Substitutions in a nanobody against Glycomyces HPr

The target was an HPr family phosphocarrier protein from Glycomyces, and the sequence used may represent a single domain of it. The binder was a nanobody (VHH) of 118 residues.

Target sequence: MAERRVKVTTEVGIQARPATVFVETAAQSAGEVFIAKTDGERHDAKSILQVLVLDVRPGDEIVLTGDDEDVLDRLAALVSASGTTGEHAGAEDGRDFADIDER

Starting nanobody: EVQLVESGGGLVQPGGSLRLSCAASDYLSRLNAMGWYRQAPGKGREFVAAISSGGRTDYADSVKGRFTISRDNSKNTVYLQMNSLRAEDTAVYYCAAVRLGYRNELYWGQGTQVTVSS

The two are predicted to dock like this:
């Protein structure tokens, strides 16, 4: 399996709508895709429950694991730098994501 | 808002079995994913099992082959069948649910204690 270690630099991390895009991107791999925080257990990157509960925040470092290196690179791009270097199908509305907070 | 109520916890001997239930206040077809997490004293929350609305299941390696997650849409309930229990399975078990759509909403139950002891 290939591995990518990525520092999360997007504004909201992997939460709300970015989490949905992340999981949908991971699902494009035919094989398994895993996500972990540094020193943490691996979680199924195709599971919205596991991704949301992992609670990845800006500044966290994550490890992505899988056999599809193209999918891993796309996932890394989603969470690094500006977080929008590749365009995906569907509408994006950053304003709505900014309104999603824990209560 | 979705409320989740766990039941079925208790004290059991090593090698024994328990079945946990999680009743949801909303239809399971509107919950994209449900699952179980557990937390032992002094430790972080640990993934146990998940099931999607489409029936896809996933398990932590530590419970594969011993635990089975299932659901009954007619009762709005998700189950965790726990077999071959070990001392390290001792924890509070929490039900979790996600409702996808307009906003991702993560809900938690209050937890049910499972104690595996001689």
């Amino acid at each position: 399996m290939a591995e990518r270690r990525v520092k999360v630099t997007t504004e909201v991390g992997i939460q709300a709508r970015p989490a949905t895009v992340f999981v949908e991107t991971a699902a494009q791999s035919a094989g398994e895709v895993f996500i972990a925080k540094t020193d943490g257990e691996r979680h199924d990157a195709k599971s919205i429950l596991q991704v949301l509960v992992l609670d990845v925040r800006p500044g966290d470092e994550i490890v992505l694991t899988g056999d599809d290196e193209d999918v891993l690179d796309r996932l890394a791009a989603l969470v690094s730098a500006s977080g929008t270097t590749g365009e995906h199908a569907g509408a994006e509305d950053g304003r709505d994501f900014a309104d999603i907070d824990e209560r | 808002e979705v409320q989740l109520v766990e039941s079925g916890g208790g004290l059991v001997q090593p090698g024994g079995s328990l079945r946990l239930s999680c009743a949801a206040s909303d239809y399971l077809s509107r919950l994209n994913a449900m699952g179980w997490y557990r937390q032992a004293p002094g430790k972080g929350r640990e993934f146990v099992a998940a099931i999607s609305s489409g029936g896809r299941t996933d398990y932590a390696d530590s419970v594969k082959g011993r635990f089975t997650i299932s659901r009954d849409n007619s009762k709005n309930t998700v189950y965790l069948q726990m077999n071959s229990l070990r001392a390290e399975d001792t924890a509070v078990y929490y039900c979790a649910a996600v409702r996808l759509g307009y906003r991702n909403e993560l809900y938690w139950g209050q937890g049910t204690q499972v104690t595996v002891s001689s």

The site on the target comprised helical residues R17, T20, I48, L49, Q50, L52 and V53, together with loop residues A16, D44, K46 and S47. It offered a hydrophobic patch, formed by I48, L49, L52 and V53, with polar and charged groups nearby. All structures and binding effects described here were predicted by computation, and none was measured.

Residues are numbered sequentially along each chain, without an antibody numbering scheme. In the starting model, the nanobody's framework residue Y37 rested against target L49 and V53, F47 against Q50, and W108 against V53. From CDR3, V98, L100 and L106 met the hydrophobic patch, while Y102 and N104 made hydrogen bonds around target A16, R17 and T20. In CDR2, R56 formed a salt bridge with target D44.

A script chose the substitutions, all of them in the nanobody. Each design was built on the best one so far, called the incumbent, and compared with it.

1. Binding-wise, the M34F variant was predicted to be about unchanged. Methionine 34, in CDR1, only grazed target L49, and phenylalanine did the same. Elsewhere, framework E46 no longer sat near the like charge of target E41, with no evident benefit. The larger ring apparently found no extra target surface to cover, and the starting design remained the incumbent.

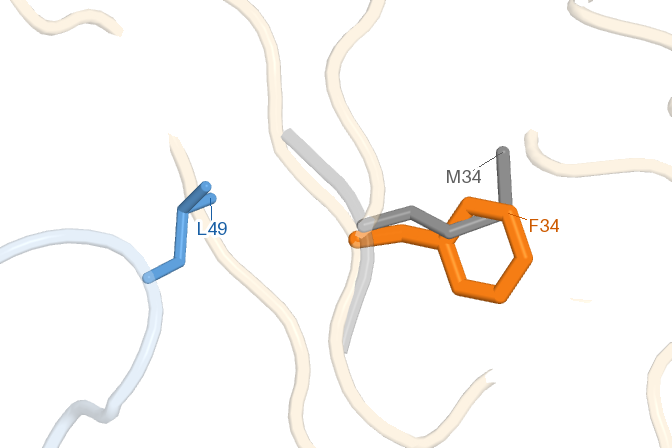
M34F is shown near target L49, with the old side chain in gray, the new one in orange and target residues in blue. The close-ups each come from a single predicted structure, whose polar contacts are dashed; the text counts only contacts that most of the models share.

2. Against the incumbent, the G35A + D58Y variant lost heavily on predicted affinity. G35, in CDR1, had been in faint contact with target L49. D58, in CDR2, had hydrogen-bonded to target Q50 while lying near the like-charged D44. The variant could not be placed on the target with confidence, so its new contacts were unknown. Alanine added a methyl group and tyrosine replaced a small acid with a large ring, but this design could not show which mattered. Both were discarded.

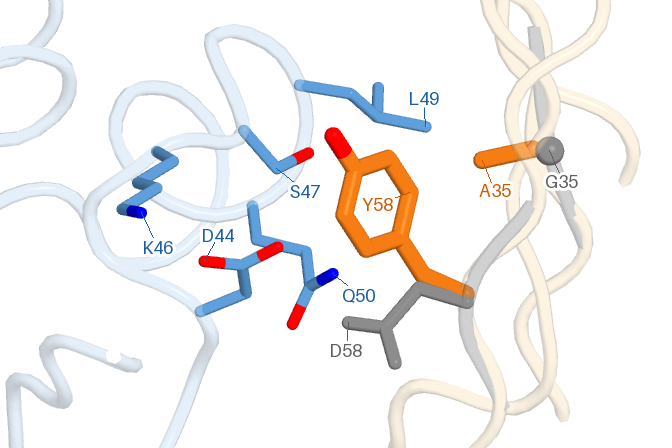
G35A + D58Y is laid onto the earlier design's pose, beside target D44, K46, S47, L49 and Q50.

3. Given V98W, the variant was expected to fall far short of the incumbent in binding the target. Valine 98, in CDR3, had nestled against target I48, L49 and L52, and no reliable arrangement of the complex emerged with tryptophan. Both side chains are hydrophobic, but the indole ring is much larger and probably could not fit the space that valine filled. V98 was retained.

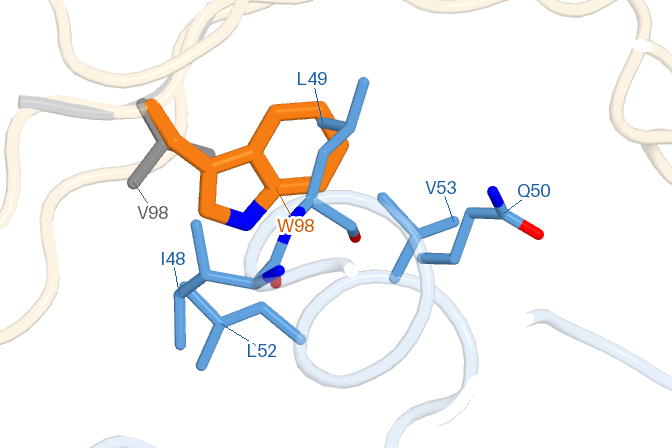
V98W is superposed on the earlier design's pose, with target I48, L49, Q50, L52 and V53.

4. Our calculations indicated that G35L strongly disfavored complex formation with the target. Glycine's light contact with target L49 gave way to a model with no dependable binding position. Putting one leucine beside another can look attractive, yet a glycine at an interface may be useful for the room it leaves. Target L49 may have needed that room, and the substitution was dropped.

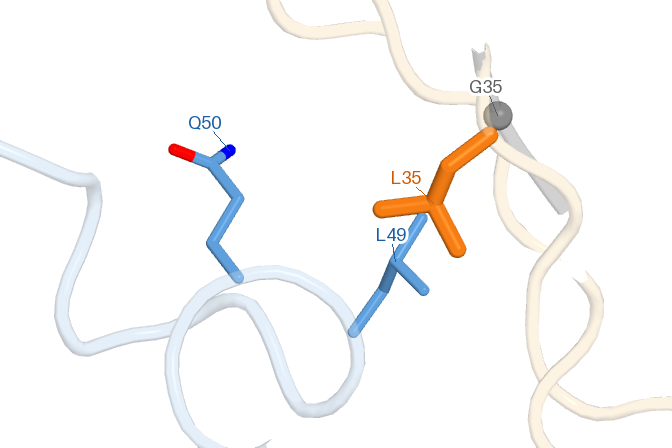
G35L is placed on the earlier design's pose, next to target L49 and Q50.

5. G35D + R103I came next, and was predicted to worsen binding greatly. G35 had bordered target L49, whereas R103, in CDR3, had made no consistent contact with the target. The variant's placement was too uncertain to assign new contacts. Aspartate would bring both bulk and charge next to a hydrophobic side chain, making it the likelier cause, although an effect of isoleucine on the loop could not be excluded. Neither was kept.

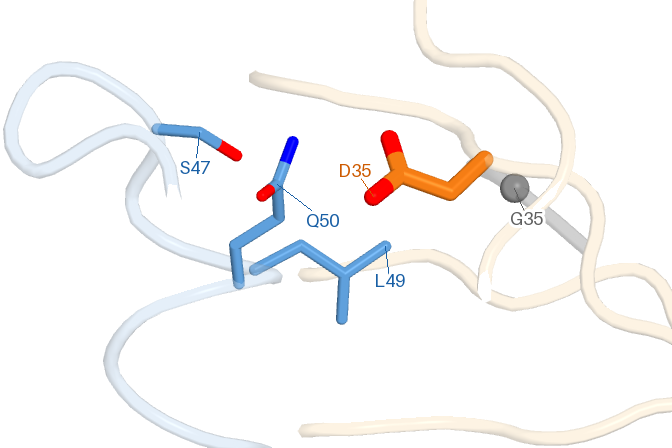
G35D is shown with target S47, L49 and Q50.

6. For this binder, V98P severely hindered predicted binding. Valine's packing against target I48, L49 and L52 was replaced by an unresolved binding mode. Proline is close to valine in size, so bulk alone could not explain both this result and that of tryptophan. It restricts the backbone and lacks an amide hydrogen, and may have distorted the base of CDR3. The position seemed to need valine's particular shape and backbone geometry, and the incumbent stood.

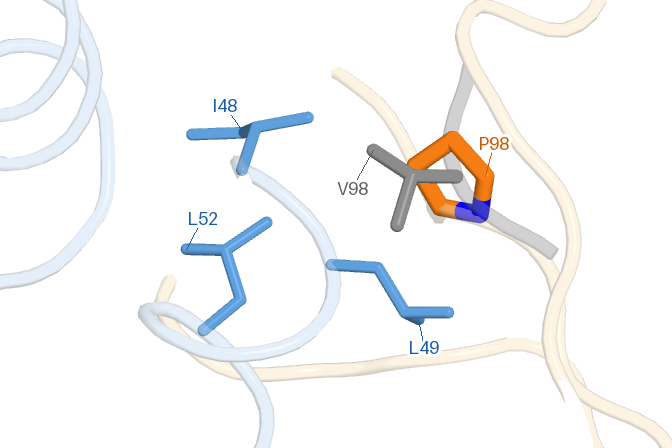
V98P is overlaid on the earlier design's pose, facing target I48, L49 and L52.

7. In terms of binding, the D58E + Y102G variant was predicted to be improved. Aspartate 58 had hydrogen-bonded to target Q50. Glutamate, longer by one methylene, kept that bond and also reached target S47, though it still lay near the negative D44. In CDR3, Y102 had made a backbone hydrogen bond to target R17, while glycine had no persistent contact, and nanobody N104 lost its bond to target T20. Glutamate's reach or a more flexible loop might have outweighed those losses, but this design did not separate the two. It became the incumbent, carrying both substitutions forward.

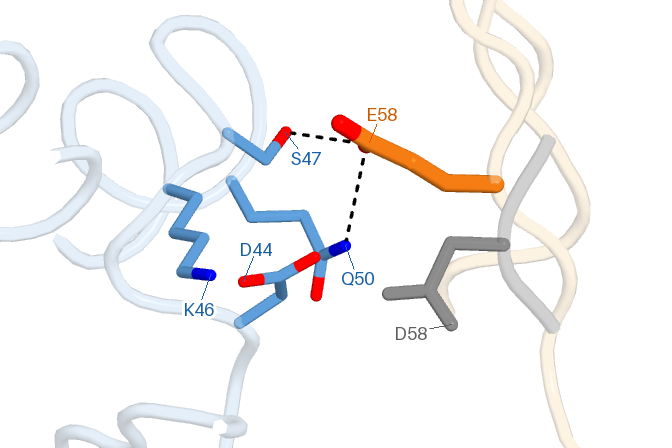
D58E is shown among target D44, K46, S47 and Q50.

8. Set against the new incumbent, the E105R + L106F variant lost by a wide margin on predicted affinity. In the incumbent's CDR3, E105 lay against target A16 and hydrogen-bonded to its backbone, and L106 packed against target L52 and V53. Arginine made no lasting contact, phenylalanine only brushed L52 and V53, and the nanobody shifted on the target. Reversing the charge plausibly removed a polar anchor, while the flat ring may have fitted less well than leucine. The loss could not be assigned to either alone, and both were set aside.

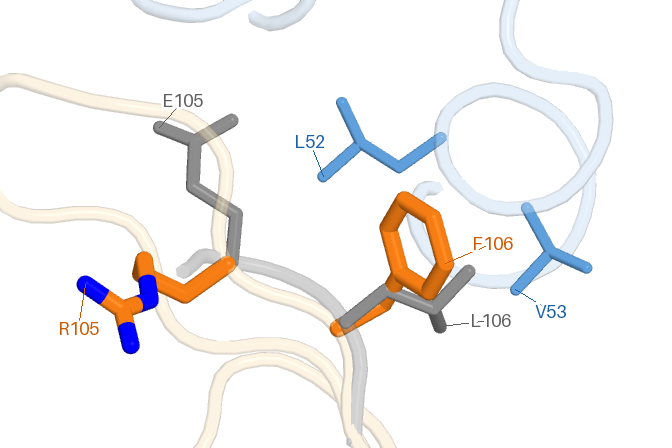
E105R + L106F is shown near target L52 and V53, with the old binder laid onto the new pose.

9. With V98Y, the variant was expected to bind the target far less well than the incumbent. Valine had again been seated against target I48, L49 and L52, and tyrosine yielded no trustworthy complex. Like tryptophan, it probably crowded the patch, and its hydroxyl may have been poorly suited to nonpolar surroundings. Valine stayed.

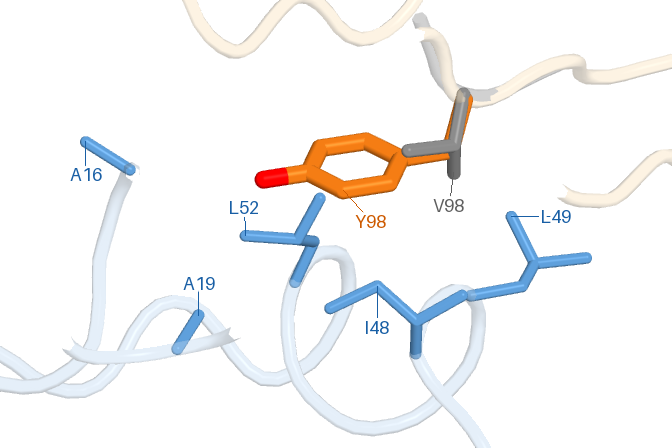
V98Y is laid onto the earlier design's pose, with target A16, A19, I48, L49 and L52.

10. The calculations indicated that L106Q weighed heavily against complex formation. Leucine had covered target L52 and V53, whereas the glutamine variant found no well-defined position. Glutamine is similar in size, but its amide needs hydrogen-bond partners that these aliphatic side chains cannot supply. This suggested that nonpolar character mattered at 106, and leucine was kept.

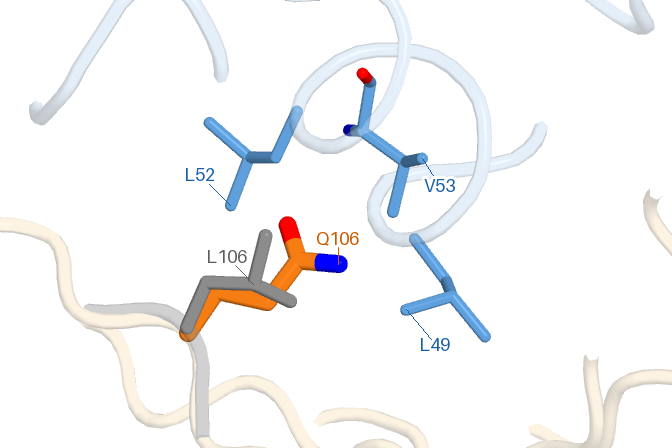
L106Q is superposed on the earlier design's pose, beside target L49, L52 and V53.

11. G35S was computed to worsen binding sharply. Glycine had just reached target L49, and with serine the complex could not be modelled convincingly. Serine is small and polar, and leucine larger and nonpolar, yet they fared alike. The simplest inference was that hardly any side chain fitted here, or that the backbone needed glycine's freedom. The incumbent was unchanged.

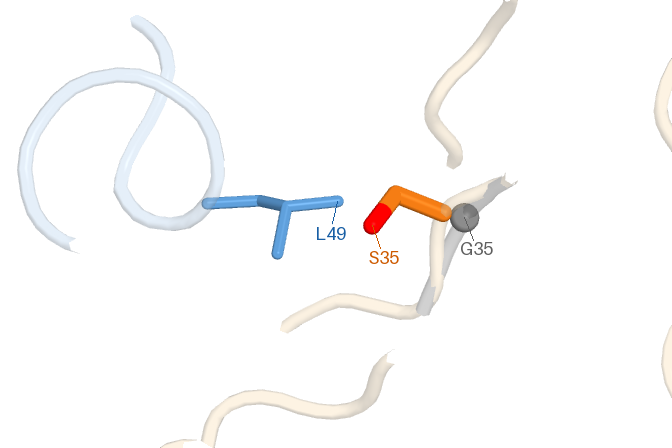
G35S is placed on the earlier design's pose, near target L49.

12. In this binder, M34V helped predicted binding. Both methionine and valine made only marginal contact with target L49, so the contacts did not explain the gain. This position usually points into the core of a nanobody, where a short, branched side chain might subtly adjust the neighboring surface in a way phenylalanine did not. The design became the incumbent, with V34 joining E58 and G102.

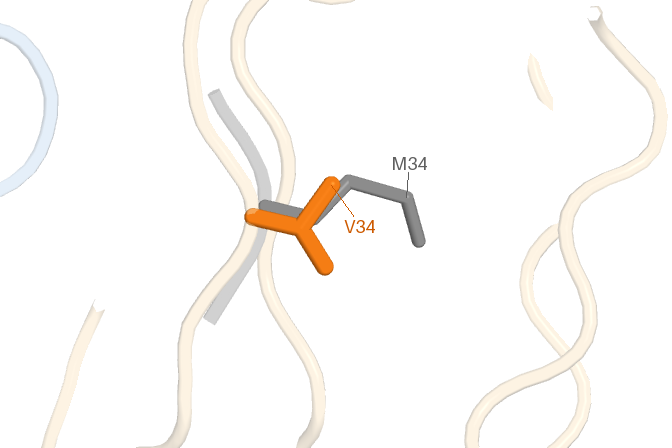
M34V is shown alone, with no target residue close enough to be drawn.

13. Binding-wise, the E58D + L100K variant was predicted to be greatly impaired. In the current incumbent, E58 rested against target S47, while aspartate hydrogen-bonded to Q50 instead, and both lay near D44. L100, in CDR3, had packed against target T20 and I48, but lysine held no stable contact. The nanobody moved: its A33 met target L49, its N104 hydrogen-bonded to T20 and the backbone of A16, and its E105 stopped packing on A16. The new contacts evidently did not compensate. Exchanging a hydrophobic contact for a charged side chain was a plausible cause, though E58D could also have contributed. Neither was adopted.

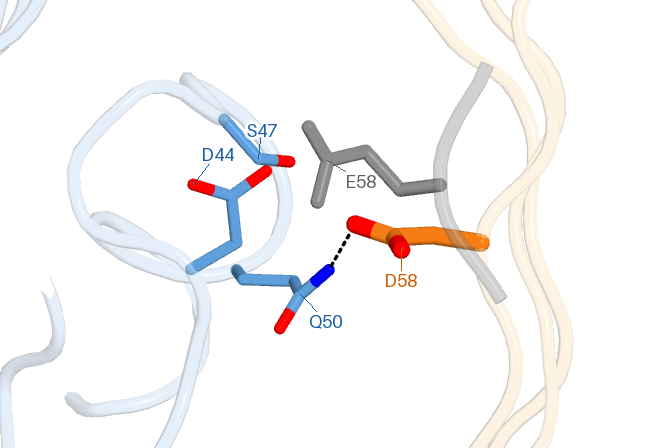
E58D is shown with target D44, S47 and Q50.

14. Compared with the incumbent, the L100F variant lost on predicted affinity. Phenylalanine packed against target T20 and I48 just as leucine had, so the identity of the partners did not account for the decline. The rigid ring may have matched that surface less closely. It did preserve a contact that lysine had not, consistent with a preference for a nonpolar residue. L100 remained.

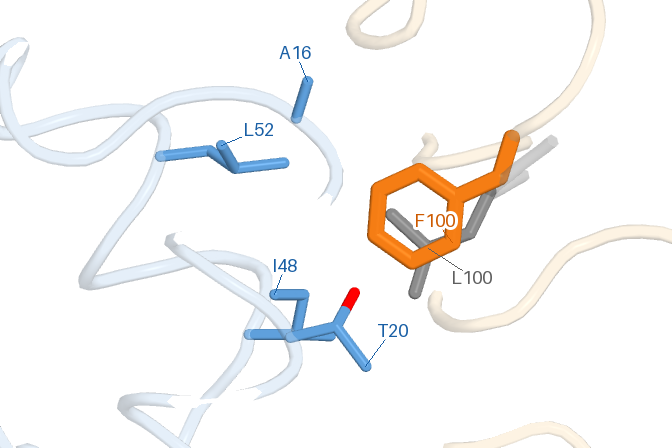
L100F is shown among target A16, T20, I48 and L52.

15. Given G35D alone, the variant was expected to trail the incumbent by a long way in binding. Glycine had skimmed target L49, and aspartate left the binding orientation undetermined. In this background, the substitution therefore caused a large loss without the R103I that accompanied it in design 5. Every replacement tried at 35 had now appeared in a much poorer design, pointing to limited space or backbone constraints more than to charge. Glycine was retained.

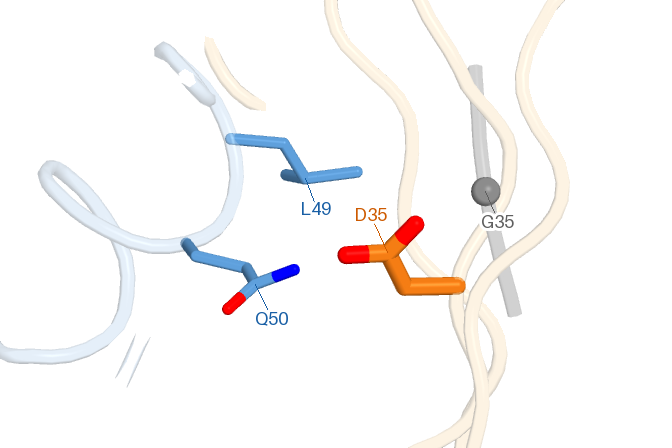
G35D is shown next to target L49 and Q50.

16. Our calculations indicated that E58D on its own disfavored complex formation. Glutamate's packing against target S47 was exchanged for aspartate's hydrogen bond to Q50, and nanobody E105 gained a hydrogen bond to the backbone of target A16. Both acids lay near target D44, so the difference more likely came from length than charge. This supported a contribution from D58E in design 7, while leaving that of Y102G unknown. The decline was smaller than in design 13, which implicated L100K in the additional loss there. E58 was kept.

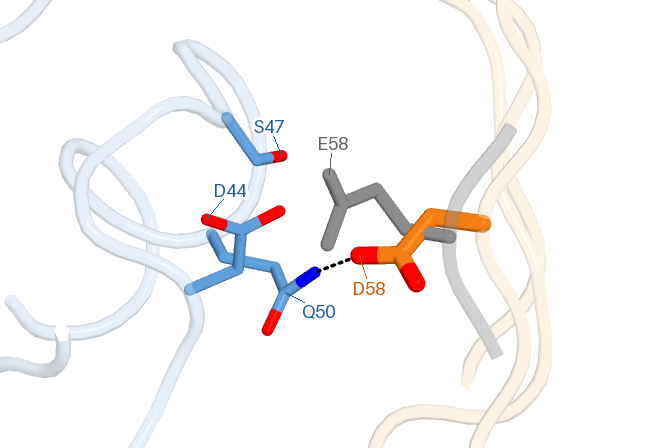
E58D is shown beside target D44, S47 and Q50.

The best design overall was design 12, carrying M34V + D58E + Y102G. It was predicted to bind far better than the starting nanobody, with moderate confidence in the modelled interface.

Final nanobody: EVQLVESGGGLVQPGGSLRLSCAASDYLSRLNAVGWYRQAPGKGREFVAAISSGGRTEYADSVKGRFTISRDNSKNTVYLQMNSLRAEDTAVYYCAAVRLGGRNELYWGQGTQVTVSS

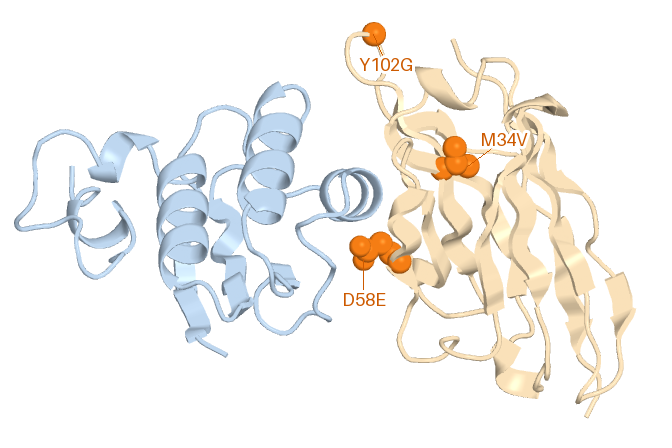
The whole final complex is shown with the target in pale blue, the nanobody in pale orange and the side chains that differ from the start as orange spheres.

For this target, the predictions favored closely fitting aliphatic side chains over the hydrophobic patch: nanobody V98 against target I48, L49 and L52, L100 against T20 and I48, and L106 against V53. Framework Y37 and W108 completed this surface and F47 lay against target Q50, though none of those was varied. Glycine was preferred at 35, beside target L49, and valine at 34, for reasons the contacts did not reveal.

At the edges, the predictions favored glutamate over aspartate at 58, where it reached target S47. The best model also retained the salt bridge from nanobody R56 to target D44 and the contact of E105 with target A16, and carried G102, whose separate effect was untested. The calculations argued against adding a side chain at 35, placing an aromatic residue or proline at 98, using lysine or phenylalanine at 100, introducing glutamine at 106, and combining E105R + L106F.